A binder for this site on N-alpha-acetyltransferase 40 from Baetidae has to fit a surface crowded with carboxylates, interspersed with basic, aromatic and aliphatic side chains. Covering a charged group strips away its water, so the chemical problem is to offer it new partners while also matching the nonpolar patches nearby.

Target sequence: MGKSSKKWKENRMQRKEEIARIAKAQALVNAAKKQDNPLDKLSAFQKFSKDGLEVTISFCKAPDMNDKLKTEVMDLMRTNMKETYAQSDWGWKEKEKSEELFDEDAWYLLANDDKNGSMVAFSHFRFDMDEGRPVLYCYELQLNESTRRKGLGRRMMQVLEMFSWQANMEKIVLTILKNNPDAKAFFSAMKYELDETSPEDEFDETYCYEILSKERKIKTPQ

Starting binder, a helical protein of 90 residues: DDEADALRAAIEALLERIEDEDSEAMEAAKAFLRAALAALSGEDAEEQAKRAKREFRRIKPHRGRSIKHDIMQELEQLLMQFYIIFNYGR

The predicted pose of the binder on its target:
């Protein structure tokens, strides 16, 4: 009847609770992935106008992208990041990046210039599990040079944040390369912080990347 | 117990499937799986569990890149099963 018997009962209860928590988290991710278009309910956020820039933000899933759009996405990715990747431990691996960008699970926010229809920014994101937690993982946020520093990137991340919280994700997670300090400054200004899973540098082992996240401010009781 | 045996078998099966993969991400995946097996064997279990967690987190930035989606999902599921068994089943 002592501490040993009580400890066994507590462990069995805690085990069942953790299994249930993880199953609920997985169900939230699965439900989020069944959505047709999460942007449909956010009509006020589909138009962006500032400093002569007039942009429409839209949503699509990678399987619905035509070849022209895929080429535009890869071209912008290459323009913005090829050199940065090449100067990092990861290197630039075109085939791997293409497979990532156009994976059947990849979802996109697209920003198009209203005047000429050209894509001027995109974000690649996914709903996923991250060490048992339901998250929105932001794989990319890429703007062409002429649209930067006008608030479009902030607007696109705000849309992803609304997607995440409305789908009951616990956090948004992303990875940045350390040789890209503008990315660090941008996400820090948006109150992203070092994620608990980000590795710490040591004397004989350093990492070319950091993992950043923003937590949901109010958690639903479980 | 039977759940730990099932987890060991699942870890060993994935190790066999990825044995010949040599990328940095796949080496971290194999190191995670080996540390988890060692932790389940009982000797130095807490140190091996810490190593398994550390090695798994080295895979994370490669998800959807150099690690195929199905492999990454399986690794995530094995990690969670491992945490449950190690923290609450032993």

Every structure and effect described here was computed from a model of the interface, and none was measured. Each mutant was made from the best design up to that point, called the template.

## Mutant 1

The R54K + H62M mutant was predicted to bind the target better and became the template. In binder helix 3, Arg54 had lacked a steady partner, whereas Lys54 formed salt bridges with target Glu202 and Glu205. Met62 lay against target Trp90, as the histidine had. Either the new charge pairs or a less polar neighbor for the indole ring could have helped.

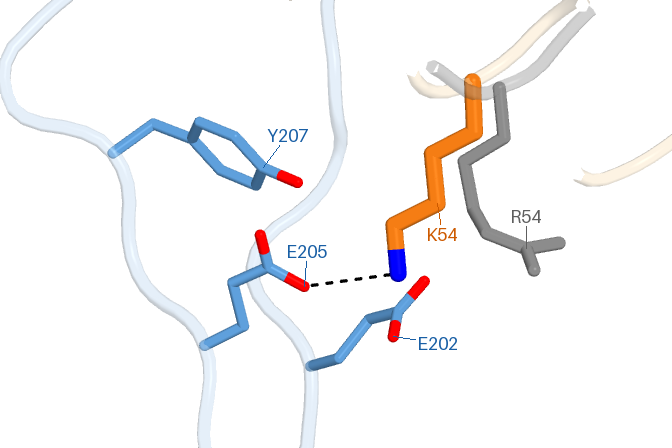
R54K beside target Glu202 and Glu205, with the old side chain in gray, the new one in orange and target residues in blue. Dashes in these pictures mark polar contacts in a single prediction; the text follows the consensus of the predictions, so the two can differ.

## Mutant 2

In the modelled complex, H69W + G89D bound less favorably than the template and was dropped. Trp69, in binder helix 4, preserved the histidine's hydrogen bond to target Asp105. Near the binder's C terminus, Asp89 paired with target Arg15, which glycine had only grazed. These contacts did not explain the decline.

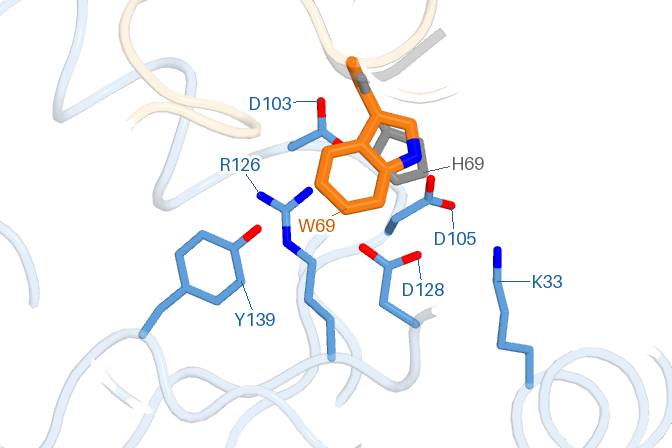
H69W near target Asp105, Arg126 and Asp128.

## Mutant 3

The binder was changed by R58K + H69W, with no net effect on predicted binding, so the template stayed. Lys58 in helix 3 retained the arginine's salt bridge to target Glu205 and added packing against target Tyr207. Binder residue 69 still hydrogen-bonded to target Asp105, so both replacements largely reproduced existing interactions.

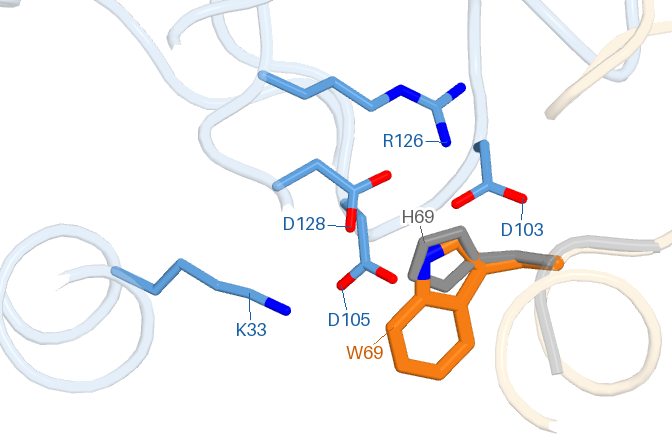
H69W with target Asp103, Asp105 and Arg126.

## Mutant 4

The G64S + H69W mutant was predicted to bind worse and was discarded. In the binder loop between helices 3 and 4, Gly64 had brushed target Glu96, Glu99 and Glu100, and serine found no steady partner. Trp69 lacked the hydrogen bond to target Asp105, and binder Met62 left target Trp90. The added bulk may have unsettled this region.

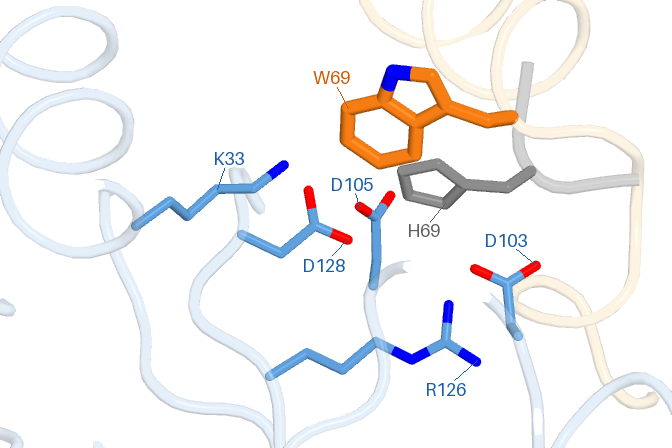
H69W near target Lys33, Asp105 and Asp128.

## Mutant 5

In the model, R58K + P61G + E76Y bound far less favorably than the template and was rejected. Lys58 again reached target Tyr207, but Gly61 in helix 3 gave up most of the proline's packing against target Trp90 and Tyr209. In helix 4, Glu76 had hydrogen-bonded to the target backbone at Glu131 and Gly132, and tyrosine kept only the latter bond. A carboxylate may suit that target loop better than a bulky phenol, although E76Y was not tested alone.

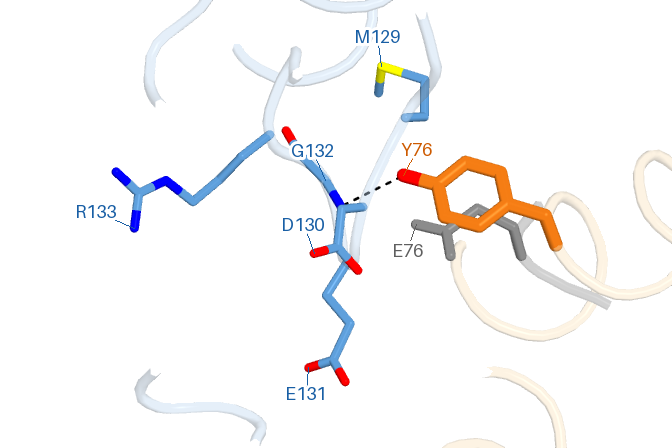
E76Y beside target Met129, Asp130, Glu131 and Gly132.

## Mutant 6

The replacements R58K + R65F + L79Y enhanced predicted binding, and all three entered the template. In the binder loop, Arg65 had rested on target Trp90, while Phe65 also lay against target Lys93 and Glu96. Lys58 added target Tyr207, and Tyr79 in helix 4 took over the leucine's contact with target Glu131. Broader packing was a plausible cause, but no single replacement could be credited.

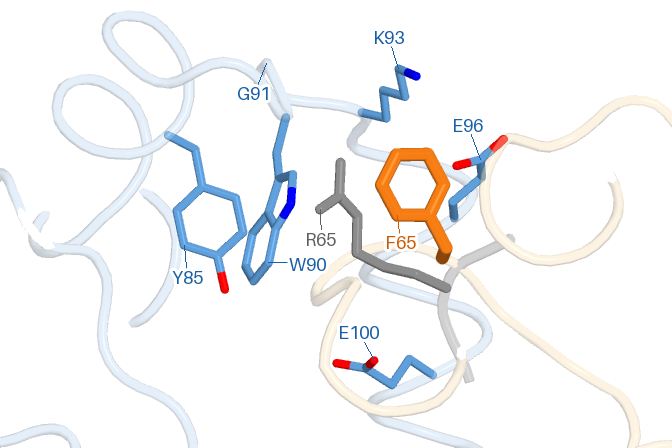
R65F among target Trp90, Lys93 and Glu96.

## Mutant 7

The E16K + I67G + G89D mutant gave neither gain nor loss in predicted binding and was not kept. Binder positions 16 (helix 1) and 67 (loop) had no steady target contact before or after. Asp89 again paired with target Arg15, while binder Phe65 lost target Lys93, so small effects may have cancelled.

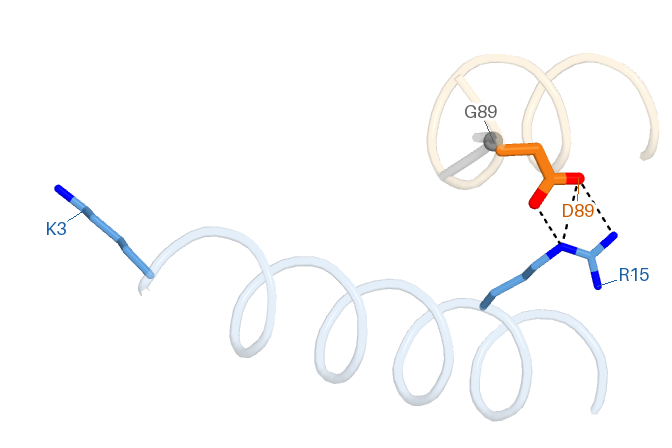
G89D with target Lys3 and Arg15.

## Mutant 8

In the computed complex, E55F + G64S + H69W bound less favorably than the template and was set aside. Position 55 in helix 3 held no target residue with either side chain. Ser64 hydrogen-bonded to target Glu100, as the glycine backbone had, and also packed against it. Trp69 added a hydrogen bond to target Asp105 and contact with target Asp128. Nothing in these added contacts accounted for the loss.

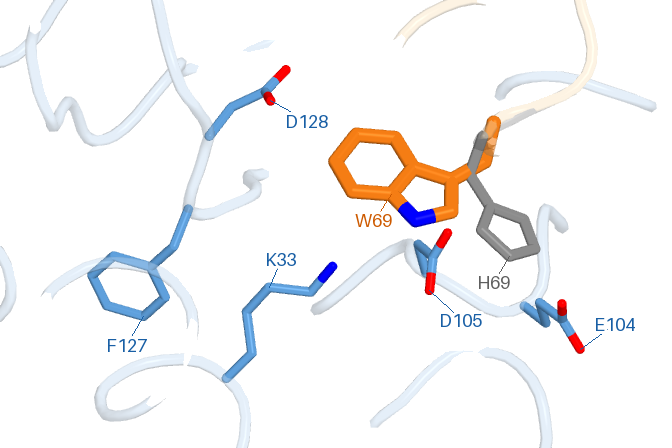
H69W beside target Asp105 and Asp128.

## Mutant 9

Changing the binder by K54R + I59L + F65R had no net effect on computed binding, and the template stood. Arg54 made the same salt bridges as lysine, and position 59 in helix 3 remained without a target partner. Arg65 kept target Trp90 but exchanged Lys93 and Glu96 for Glu100. That both reversions were tolerated suggested that neither Lys54 nor Phe65 was essential to the earlier gains.

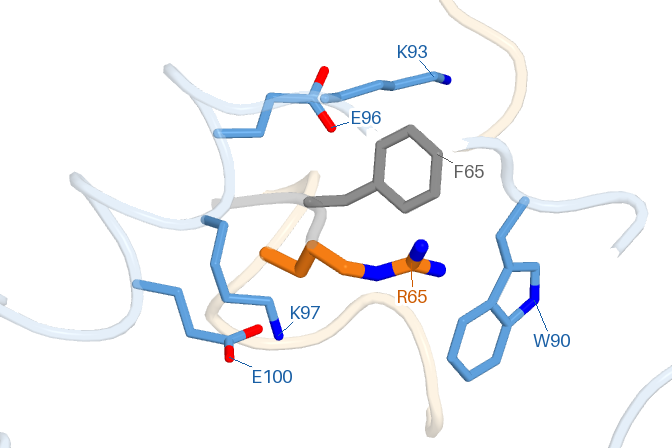
F65R near target Trp90, Lys93, Glu96 and Glu100.

## Mutant 10

The P61G + G64S + G89D mutant was predicted to bind better and became the template. Gly61 traded the proline's packing against target Thr175, Tyr209 and Ile211 for a backbone hydrogen bond to Thr175. At binder position 64, the backbone hydrogen bond moved from target Glu100 to Lys97, and serine met target Tyr139. Asp89 paired with target Arg15, and binder Lys58 and Lys60 gained backbone hydrogen bonds to target Tyr209 and Tyr137, respectively.

Removing a proline frees the main chain, which may have let this segment settle differently. Each replacement had earlier appeared in a poorer mutant, so their value seemed to depend on the surrounding sequence.

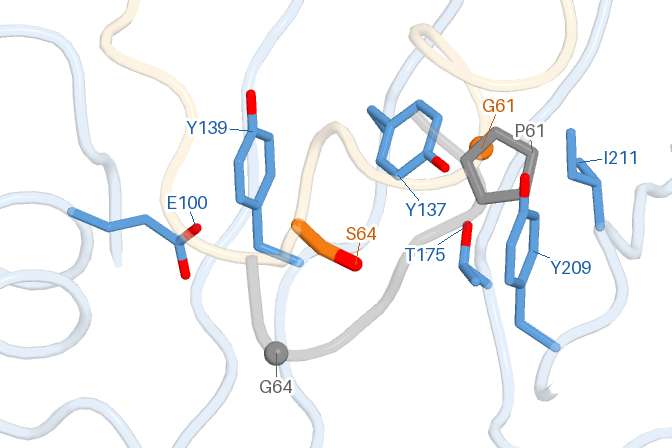
G64S and P61G near target Tyr139, Thr175 and Tyr209, with the old binder laid onto the new pose.

## Mutant 11

In the model, L14A + E21D + H69W bound about as favorably as the template, which was retained. Binder positions 14 (helix 1) and 21 (the following loop) had no steady target contact in either form. Trp69 added packing against target Asp128 but lost the histidine's hydrogen bond to target Arg126, perhaps an even trade. Unlike imidazole, indole has no nitrogen that accepts a hydrogen bond.

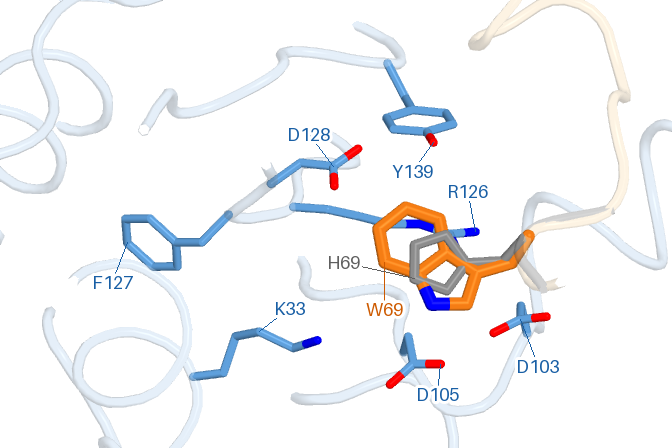
H69W among target Asp105, Arg126 and Asp128.

## Mutant 12

The helix 4 replacements H69W + D70K + E74V impaired predicted binding and were dropped. Lys70 formed salt bridges with target Glu104 and Asp105, where aspartate had no partner, and position 74 stayed out of contact. However, Trp69 again lacked the hydrogen bond to target Arg126, and binder Lys60 and Ser66 lost backbone bonds to target Tyr137 and Glu100. These losses may have outweighed the new charge pairs.

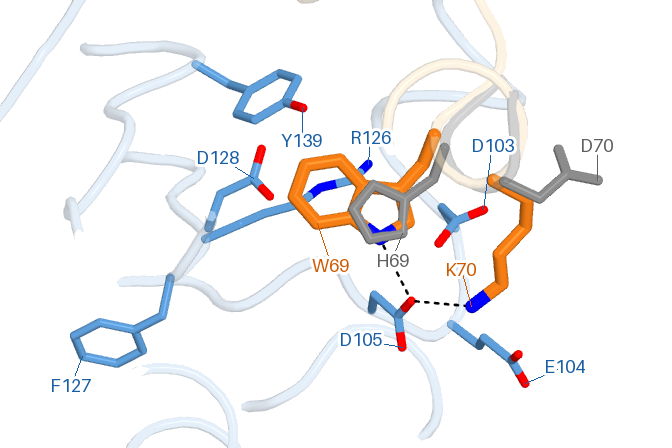
H69W and D70K near target Glu104, Asp105 and Arg126.

## Mutant 13

The R63N + I84E mutant was predicted to bind far worse and was rejected. It could not be placed reliably on the target, so only the old contacts offered clues. In the binder loop, Arg63 had paired with target Asp128 and Asp130, hydrogen-bonded to the Met129 backbone and lain against Tyr137 and Tyr139. Ile84 in binder helix 4 had nestled among target Arg15, Glu18, Ile19 and Ile22. Removing a cation from an acidic pocket and putting a carboxylate beside isoleucines could both have been costly.

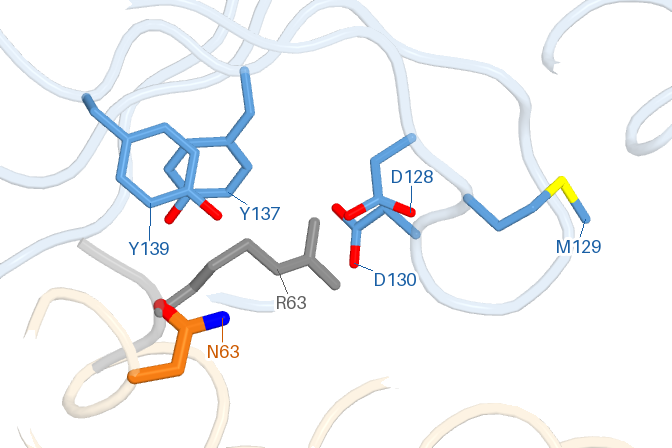
R63N with target Asp128, Asp130, Tyr137 and Tyr139.

## Mutant 14

In the modelled complex, E24D + K58L + R63K bound far less favorably than the template and was discarded. Position 24 in helix 2 only skimmed the target with either acid. Leu58 kept target Tyr207 but lost the Glu205 salt bridge and the backbone bond to Tyr209. Lys63 held target Asp128, Tyr137 and Tyr139 but released Asp130 and Met129. A single ammonium group apparently could not serve as many partners as the broad guanidinium, though K58L may have shared in the damage.

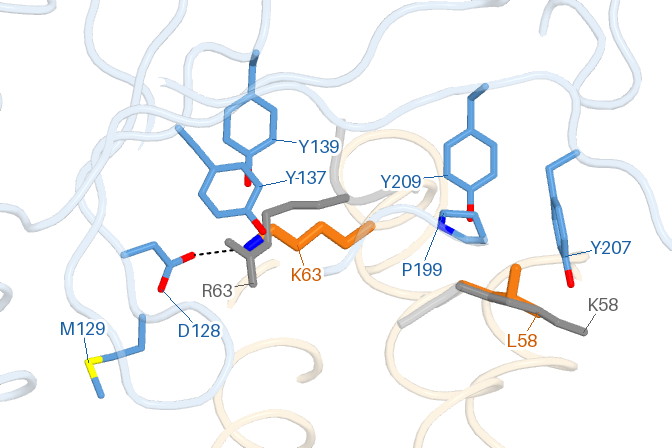
R63K and K58L near target Asp128, Tyr137, Tyr139 and Tyr207.

## Mutant 15

The binder was changed by Y79L + I84M, and predicted binding fell sharply, so the template stayed. Leu79 touched target Glu131 as tyrosine had, while Met84 kept target Glu18 and Ile19 but lost Arg15 and Ile22. Binder Lys60 also lost its backbone bond to target Tyr137. Branched isoleucine may have fitted the target helix better than flexible methionine, but a cost from Y79L could not be excluded.

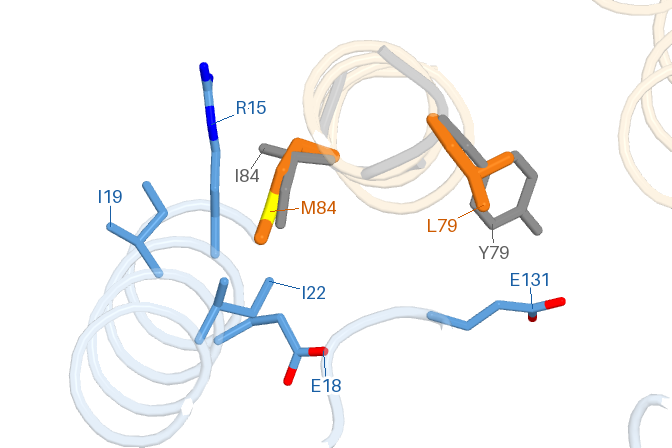
I84M and Y79L with target Arg15, Glu18, Ile19, Ile22 and Glu131.

## Mutant 16

The S64D + Y88W mutant was predicted to bind far worse and was not kept. Asp64 retained the backbone bond to target Lys97 but left Tyr139, and binder residues 61 to 63 each lost a contact. In helix 4, Trp88 hydrogen-bonded to target Gln14 in place of Asn11 and no longer touched Glu18. A new negative charge near target Glu100 may have displaced the binder loop, although the larger ring could also have contributed.

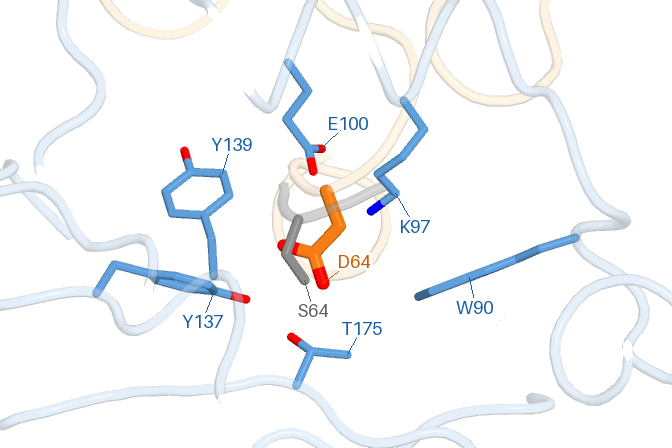
S64D near target Lys97, Glu100 and Tyr139.

## Mutant 17

In the model, S23R + R63A bound less favorably than the template and was dropped. In the loop before binder helix 2, Ser23 had only grazed target Lys93, whereas Arg23 paired with target Glu96 and Glu99. Ala63 kept none of the arginine's contacts. Salt bridges elsewhere apparently did not make up for the vacated pocket.

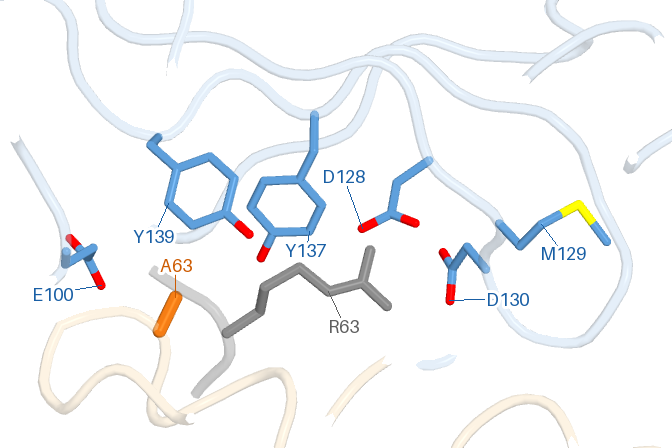
R63A beside target Asp128, Asp130, Tyr137 and Tyr139.

## What the predictions favor

The best design was mutant 10, which carried R54K + R58K + P61G + H62M + G64S + R65F + L79Y + G89D. It was predicted to bind far better than the starting binder, and its interface was modelled with confidence.

Final sequence: DDEADALRAAIEALLERIEDEDSEAMEAAKAFLRAALAALSGEDAEEQAKRAKKEFRKIKGMRSFSIKHDIMQELEQLYMQFYIIFNYDR

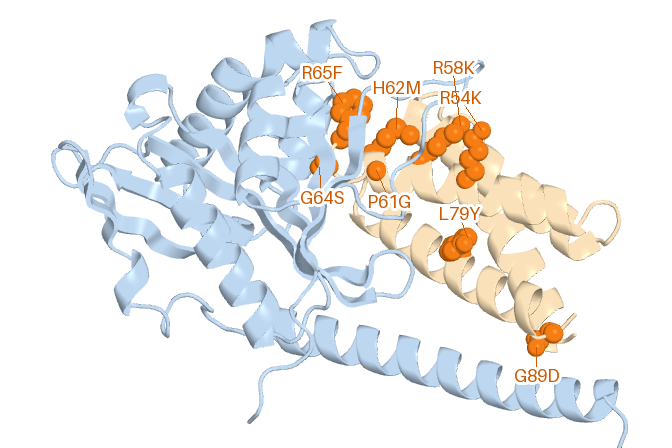
The final complex, with the target in pale blue, the binder in pale orange and side chains that differ from the start as orange spheres.

The predictions favor cations placed against particular target carboxylates. Binder Arg63, between target Asp128 and Asp130, has the strongest case, since every mutant lacking it fared worse, though each had other changes. Lysine or arginine suits binder positions 54 and 58, opposite target Glu202 and Glu205. Acids fit where the target offers donors, with binder Glu76 at the Glu131 and Gly132 backbone and Asp89 at target Arg15.

For packing, the models favor binder Met62 and either phenylalanine or arginine at 65 against target Trp90, with binder Ile84 and Tyr88 along the target's N-terminal helix. Small residues at binder positions 61 and 64, glycine and serine together, appear to permit useful backbone hydrogen bonds.

The predictions argue against acids at binder positions 64 and 84, and call for caution with Leu58, Tyr76, Met84 and Trp88, all seen only in much poorer combinations. They give no reason to enlarge binder His69 to tryptophan, which never accompanied an improvement even when it touched more of the target.